# Side-chain replacements in a minibinder against a bacterial DUF2958 domain-containing protein

Target sequence: MKTDLNMQKNNDSRAEQGSSTARTQECATKTNRLITSELQKRLADYPLYSQDGKHKDALCIAVFYLGNIRWYIMEGQQEGNDFTLYGIVTGLQETEYGYQSVTEMESITYDASEYGLGTLRIEQDKDFKPCTLAEIEDAELQAFLSRLYDKD

Starting binder, 90 residues: MKNRFWDAEEMQKITKDVIDKFLSNDLDNEETAKKTLEEGREDLKELMEELAKKYPVDEYTFKSPFKIHWEIIKIVFKSALKKKKKKKKK

This is the structural model for those sequences.
Amino acid sequence: MKTDLNMQKNNDSRAEQGSSTARTQECATKTNRLITSELQKRLADYPLYSQDGKHKDALCIAVFYLGNIRWYIMEGQQEGNDFTLYGIVTGLQETEYGYQSVTEMESITYDASEYGLGTLRIEQDKDFKPCTLAEIEDAELQAFLSRLYDKD
Amino acid sequence: MKNRFWDAEEMQKITKDVIDKFLSNDLDNEETAKKTLEEGREDLKELMEELAKKYPVDEYTFKSPFKIHWEIIKIVFKSALKKKKKKKKK
């Protein structure tokens, strides 16, 4: 019925402490379109929870997009056969922090070839250079950060 | 595993059905195109609510797969409107 949400989170990534080193070659081979080798290298220094408390000074490592939607990625780590990202999403009516599964992001595709548009899907902005959240030119994002962190 | 937040193949079918319905309307008339968009948004919202009963929606970290697929629909719709307006130009 009602479950303690924290219990499901705790079952996730800490059960397999003795085998974390052996998986490196398999994970590198399973790199997908969104999690390039370059992005994996950057995220190695920013695992989940690593930027807690940094607020606007947190570093944005990568940006994903689809149309007007933006995912500002701050942290990430491999979890089993998937990769979990953490960041802020804009362009979805409300701006919010959230976790994202790369497998689920890759599953969001639409074959629009019959309309002359090819395949529509989430893409990584390959020209993006890491910078702090405060430095990002997105008015929706900056308004969100001000509401959370600026004093009246 | 196979019952994550929503079935990707089913979402693709629903998105296509909504797009095909939009493109079957007269998009040359601005009032009709606007009304089609509003009705299509409500139709998609209702379909997504029914899908949420079959799939555990609260497991999806984006919280609103409806809005992501609506963005896809808008991209296709804008492309179709551009093609119609080019046909009307003199």

The site on the DUF2958 protein combines hydrophobic residues (Leu66, Trp71, Leu92, Ile108, Leu117, Leu120), two tyrosines (Tyr110, Tyr115) and several glutamates (Glu96, Glu104, Glu114). The binder meets it mainly with helices 1 and 3.

Nothing here is measured in a lab: every structure and every effect is a computed prediction. Each mutant is made from the best design so far and compared with it, and only improvements are carried forward. Replacements are always in the binder.

## 1. Trp6 to Ser and Ala8 to Leu

With Trp6 to Ser and Ala8 to Leu, predicted binding drops sharply. Trp6, in the N-terminal loop, rests against target Ile108, while Ala8 in helix 1 grazes target Ser107. The mutant cannot be placed reliably on the target. Losing the large ring or crowding position 8 could be responsible, but the pair does not separate these effects.

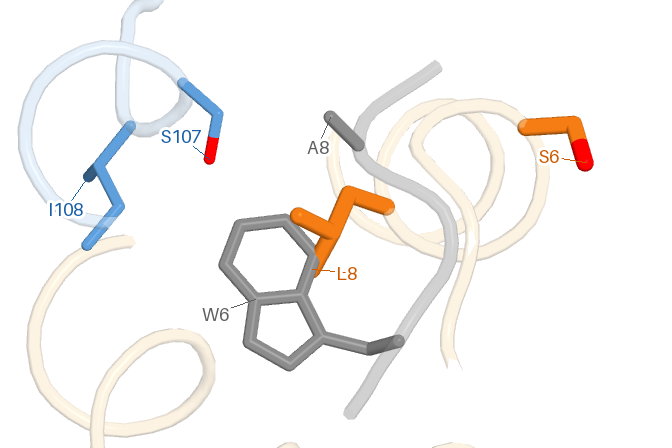
Trp6 to Ser and Ala8 to Leu, laid onto the earlier pose near target Ser107 and Ile108, with old side chains gray, new ones orange and target residues blue. These views use one predicted model apiece and draw its polar contacts as dashes; a bond that most other predictions lack is treated as absent in the text.

## 2. Phe62 to Asp

The sequence containing Phe62 to Asp is predicted to bind more loosely. Phe62 in helix 3 nestles among target Trp71, Gln100, Met105 and Ile108, whereas Asp keeps only a faint contact with Gln100. A short, charged side chain is probably a poor substitute for a ring on this largely nonpolar patch.

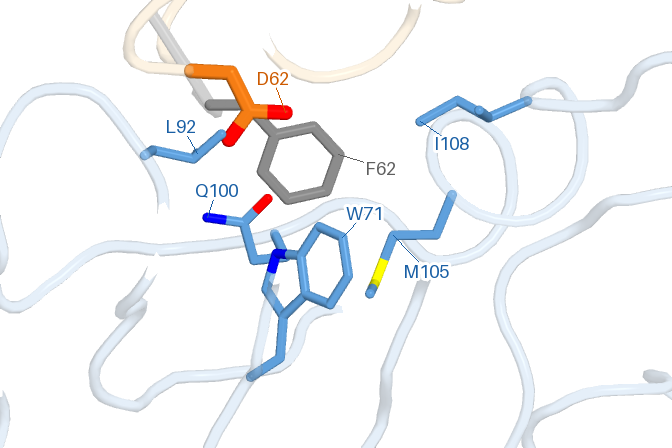
Phe62 to Asp, with target Trp71, Leu92, Gln100, Met105 and Ile108.

## 3. Lys63 to Leu and Ile75 to Leu

Following Lys63 to Leu and Ile75 to Leu, both in helix 3, the binder is expected to bind about as strongly as before. Position 63 leaves target Glu96 and brushes Trp71 and Gln100, while Leu75 keeps the isoleucine's contacts with target Gly67 and Leu120. Binder Ala8 and Phe62 gain contacts, perhaps offsetting the lost Lys16 salt bridge to target Glu114 and Asp20 hydrogen bond to target Tyr115.

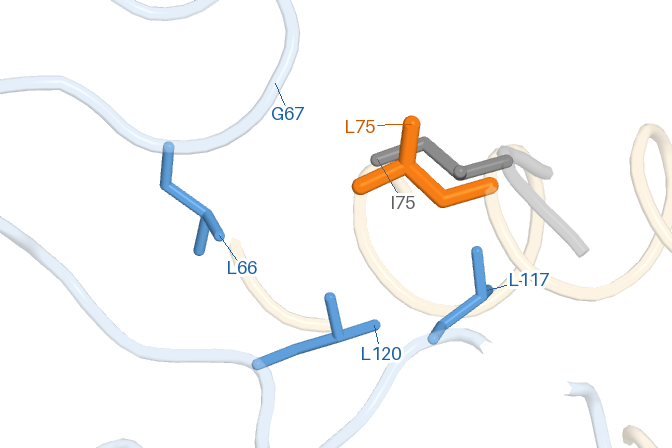
Ile75 to Leu, with target Leu66, Gly67, Leu117 and Leu120.

## 4. Ile72 to Leu

For Ile72 to Leu, the computed verdict is a roughly equivalent binder. This helix 3 side chain stays against target Leu66 and exchanges Tyr110 for Leu120, so either hydrophobic shape seems to fit. Binder Trp6 also leaves target Ile108, which suggests that this contact is dispensable.

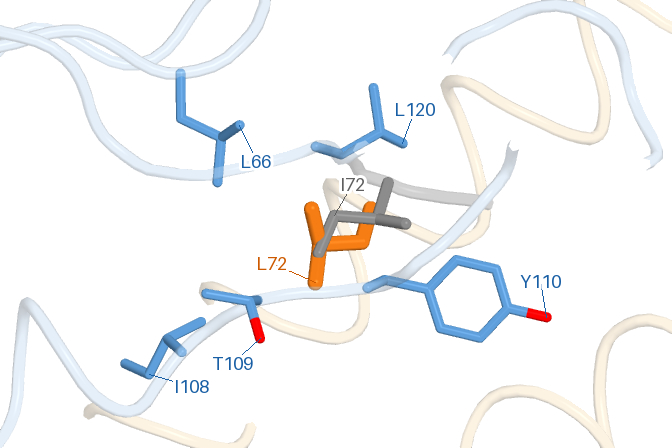
Ile72 to Leu, with target Leu66, Ile108, Tyr110 and Leu120.

## 5. Arg4 to Lys and Ile72 to Lys

Incorporating Arg4 to Lys and Ile72 to Lys greatly reduces predicted affinity. Arg4, in the N-terminal loop, has no lasting target contact, whereas Ile72 lies against target Leu66 and Tyr110. No dependable binding position emerges for the mutant. A charge in that hydrophobic spot is the likelier cause, though it is not tested alone.

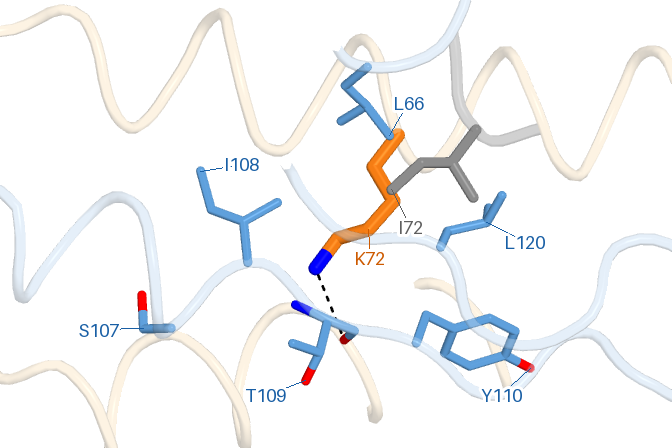
Ile72 to Lys, with target Leu66, Ile108, Tyr110 and Leu120.

## 6. Lys63 to Gln and Ser64 to Arg

With Lys63 to Gln and Ser64 to Arg, modelled binding rises. In helix 3, position 63 gives up target Glu96, while position 64, previously unengaged, forms a salt bridge with target Glu104. Binder Asp20 loses its hydrogen bond to target Tyr115 but also moves away from the like charge of Glu114. The long, positive arginine plausibly suits this acidic region, although the gain belongs to the pair. Both replacements are carried forward.

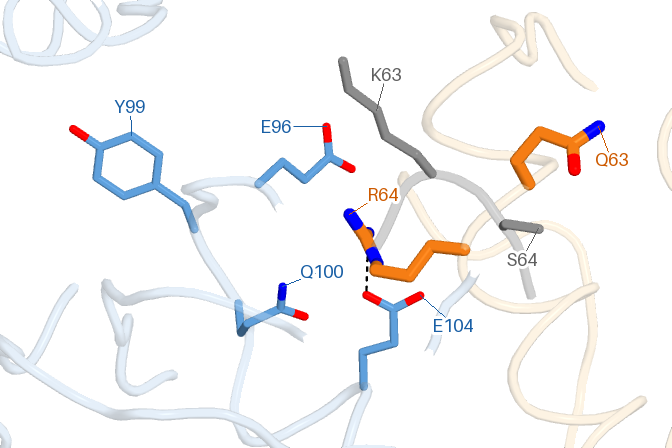
Lys63 to Gln and Ser64 to Arg, with target Glu96, Tyr99, Gln100 and Glu104.

## 7. Lys16 to Glu and Ile72 to Pro

The sequence containing Lys16 to Glu and Ile72 to Pro is predicted to bind far more loosely. Lys16 in helix 1 leans on target Tyr110 and forms a salt bridge with Glu114, and Ile72 covers target Leu66 and Tyr110. The mutant's placement is too uncertain to read contacts from. Glutamate could repel Glu114, and proline, lacking a backbone NH, could distort helix 3; either might suffice.

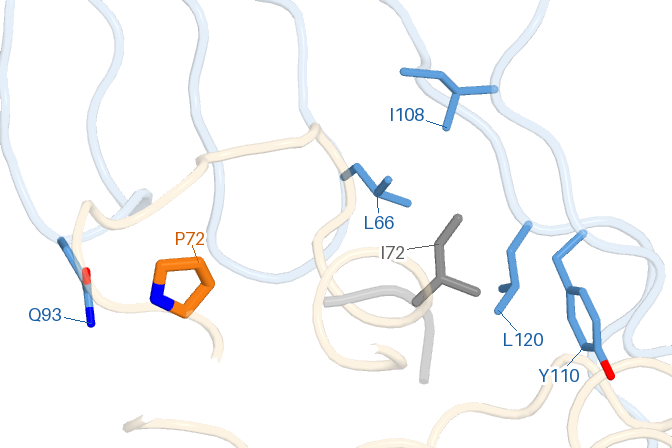
Ile72 to Pro, laid onto the earlier pose near target Leu66, Ile108, Tyr110 and Leu120.

## 8. Ser79 to Leu

Following Ser79 to Leu, the binder is expected to bind more weakly. Both side chains meet target Leu117 from helix 3, but three contacts disappear elsewhere: binder Lys16 with target Glu114, Ile19 with Tyr115, and the hydrogen bond from Glu71 to the Asn68 backbone. The extra bulk may nudge the binder out of its seat.

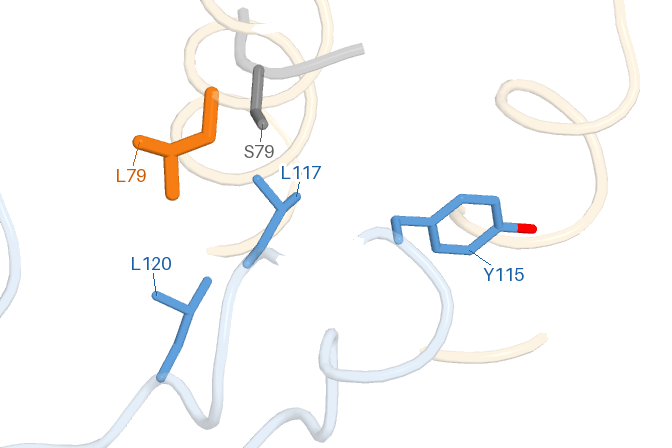
Ser79 to Leu, with target Tyr115, Leu117 and Leu120.

## 9. Lys67 to Glu

For Lys67 to Glu, the computed verdict is an improved binder. This helix 3 position keeps its contact with target Leu92 and adds a hydrogen bond to the backbone of target Gln93. Binder Arg64 also switches its salt bridge from target Glu104 to Glu96. A carboxylate can accept a hydrogen bond from a backbone NH, which lysine cannot, and this may explain the gain. Glu67 is carried forward.

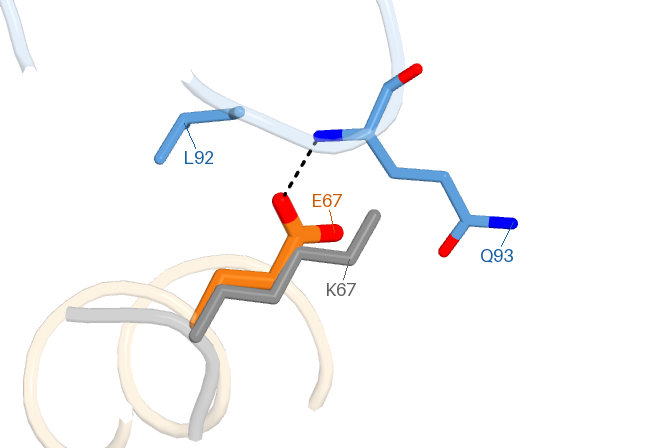
Lys67 to Glu, with target Leu92 and Gln93.

## 10. His69 to Arg

Incorporating His69 to Arg leaves predicted affinity essentially unaltered. His69 in helix 3 rests on target Ile108, whereas Arg hydrogen-bonds to the backbone of target Thr109. Binder Ile68 also picks up target Ile69. The exchange appears to be an even one.

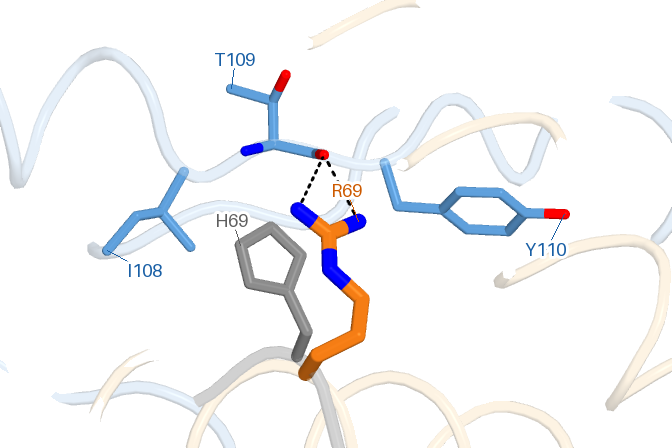
His69 to Arg, with target Ile108, Thr109 and Tyr110.

## 11. Met1 to Ser and Met11 to Phe

With Met1 to Ser and Met11 to Phe, modelled binding drops steeply. Neither methionine holds a target contact, Ser1 adds none, and Phe11 in helix 1 only skims target Thr109. Binder Trp6 regains target Ile108, but His69 loses it, and Phe5 leaves target Thr103 and Glu104. The new ring may disturb the N-terminal segment, though neither replacement is isolated.

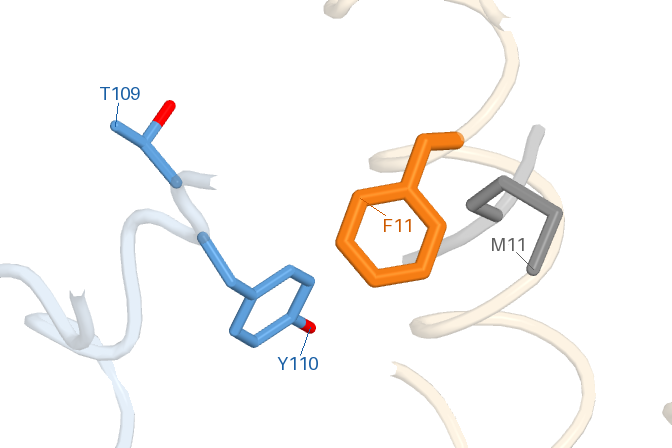
Met11 to Phe, with target Thr109 and Tyr110.

## 12. Tyr60 to Lys and His69 to Arg

The sequence containing Tyr60 to Lys and His69 to Arg is predicted to bind with much the same tightness. Position 60 in helix 3 loses a marginal contact with target Tyr99, and Arg69 again trades target Ile108 for the Thr109 backbone. Since Arg69 alone is also neutral, Lys60 appears to be tolerated.

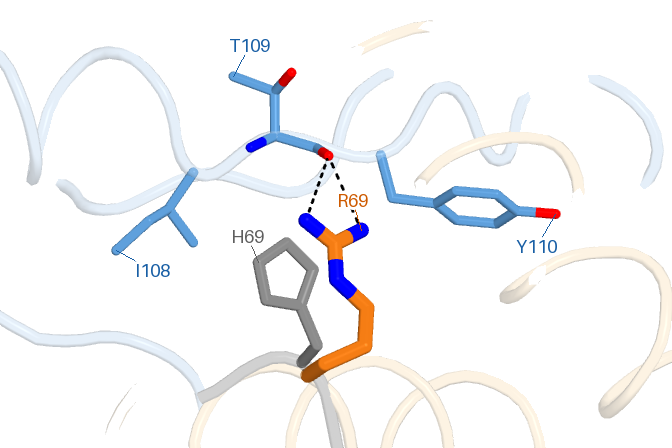
His69 to Arg, with target Ile108, Thr109 and Tyr110.

## 13. Tyr60 to Asn

Following Tyr60 to Asn, the binder is expected to bind more weakly. The light touch on target Tyr99 disappears, but it does so with lysine too, so the contacts do not explain the decline. Asparagine favors helices less than lysine does and might unsettle this part of helix 3.

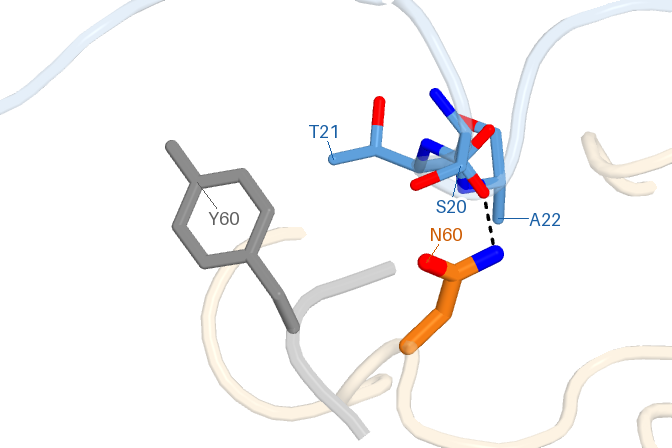
Tyr60 to Asn, with the old binder laid onto the new pose and target Ser20, Thr21 and Ala22 drawn.

## 14. Asp58 to Ser

For Asp58 to Ser, the computed verdict is an impaired binder. Neither side chain engages the target from this loop before helix 3, and the only contact lost is binder Phe5 with target Thr103. Aspartates often stabilize the start of a helix, so the effect may be indirect.

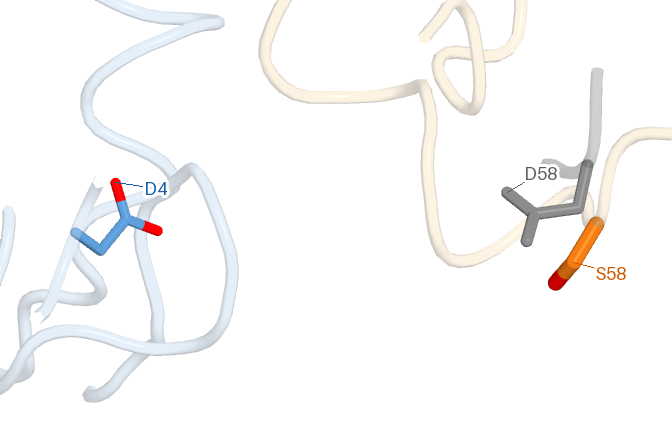
Asp58 to Ser, with target Asp4.

## 15. Gln12 to Asn and Pro65 to Asn

Incorporating Gln12 to Asn and Pro65 to Asn makes little difference to predicted affinity. In helix 1, Gln12 hydrogen-bonds to target Thr109; Asn12 bonds to that residue's backbone and touches Tyr110. In helix 3, Asn65 turns a glancing contact with target Glu104 into a hydrogen bond, and binder Arg4 gains one to target Ser101. Such bonds may do little more than replace those made with water.

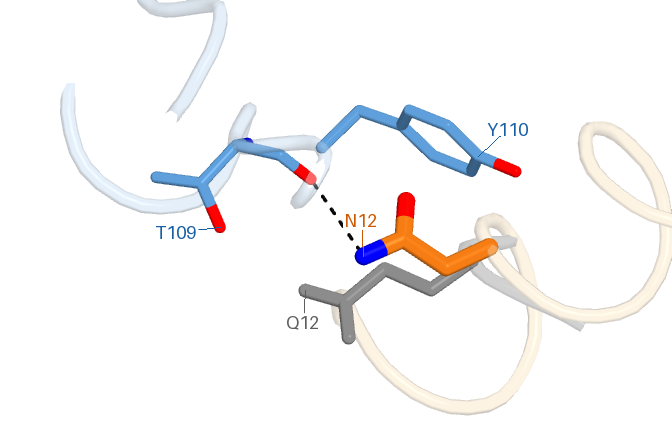
Gln12 to Asn, with target Thr109 and Tyr110.

## 16. Phe5 to Gln and Glu59 to Ile

With Phe5 to Gln and Glu59 to Ile, predicted binding drops. Phe5 in the N-terminal loop lies across target Ser101, Thr103 and Glu104; Gln5 holds none of them, and the binder shifts on the target. Position 59 in helix 3 is unengaged either way. Loss of the ring is the more direct explanation, but Ile59 may contribute.

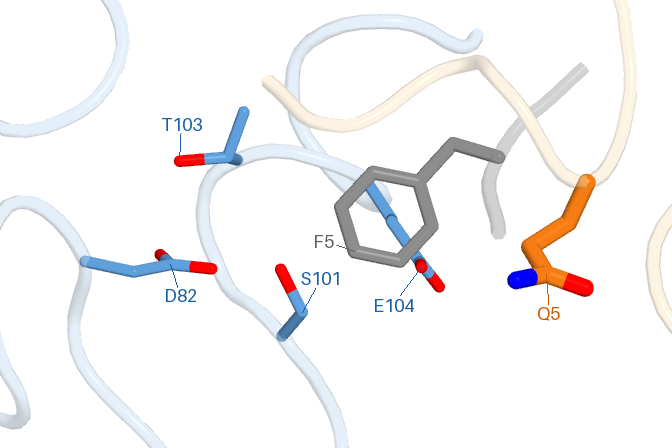
Phe5 to Gln, with target Asp82, Ser101, Thr103 and Glu104.

## 17. Arg41 to Met

The sequence containing Arg41 to Met is predicted to bind much more loosely. Arg41 in helix 2 only just reaches target Gln93, and Met makes no lasting contact. So small a change does not explain so large an effect. The arginine may support the binder's fold or its general attraction to an acidic surface.

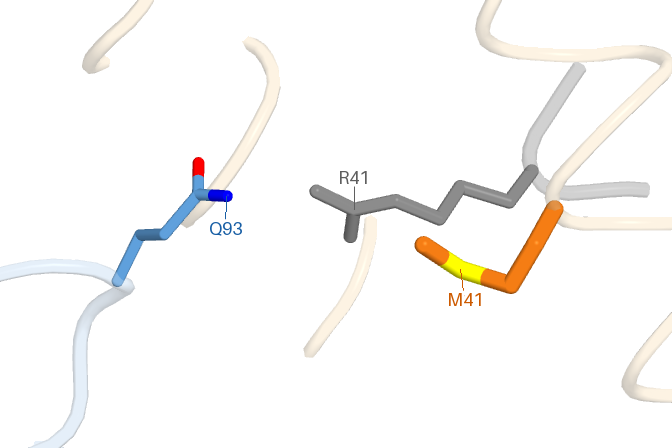
Arg41 to Met, with target Gln93.

## What this target wants from a binder

The best design overall is mutant 9, which combines Lys63 to Gln, Ser64 to Arg and Lys67 to Glu. It is predicted to bind far better than the starting design, with a confidently modelled interface.

Final sequence: MKNRFWDAEEMQKITKDVIDKFLSNDLDNEETAKKTLEEGREDLKELMEELAKKYPVDEYTFQRPFEIHWEIIKIVFKSALKKKKKKKKK

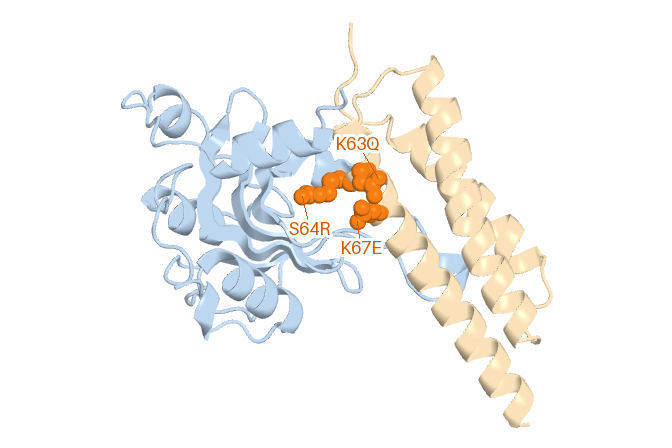
The final complex, with the target pale blue, the binder pale orange and side chains that differ from the start as orange spheres.

The predictions favor a hydrophobic face on helix 3: Ile68 against target Trp71 and Ile108, Ile72 against Leu66, Tyr110 and Leu120, Ile75 against Gly67 and Leu120, and Val76 against Tyr115. Leucine appears acceptable at 72 and 75. From helix 1, Thr15, Lys16, Ile19 and Leu23 cover target Tyr110 and Tyr115, while the ring of loop residue Phe5 covers target Ser101, Thr103 and Glu104.

Beside this core, they favor well-placed polar groups: Arg64 reaching target Glu96 and Gln100, and glutamates at 67 and 71 bonding to the backbone of target Gln93 and Asn68. Position 69 accepts histidine or arginine, and 79 does better with small serine than with leucine.

The predictions argue against aspartate at 62 and, from paired replacements only, against lysine or proline at 72 and removing the ring at 5. They also favor keeping Arg41 and Asp58 and avoiding asparagine at 60, even though these positions have little or no contact with the target.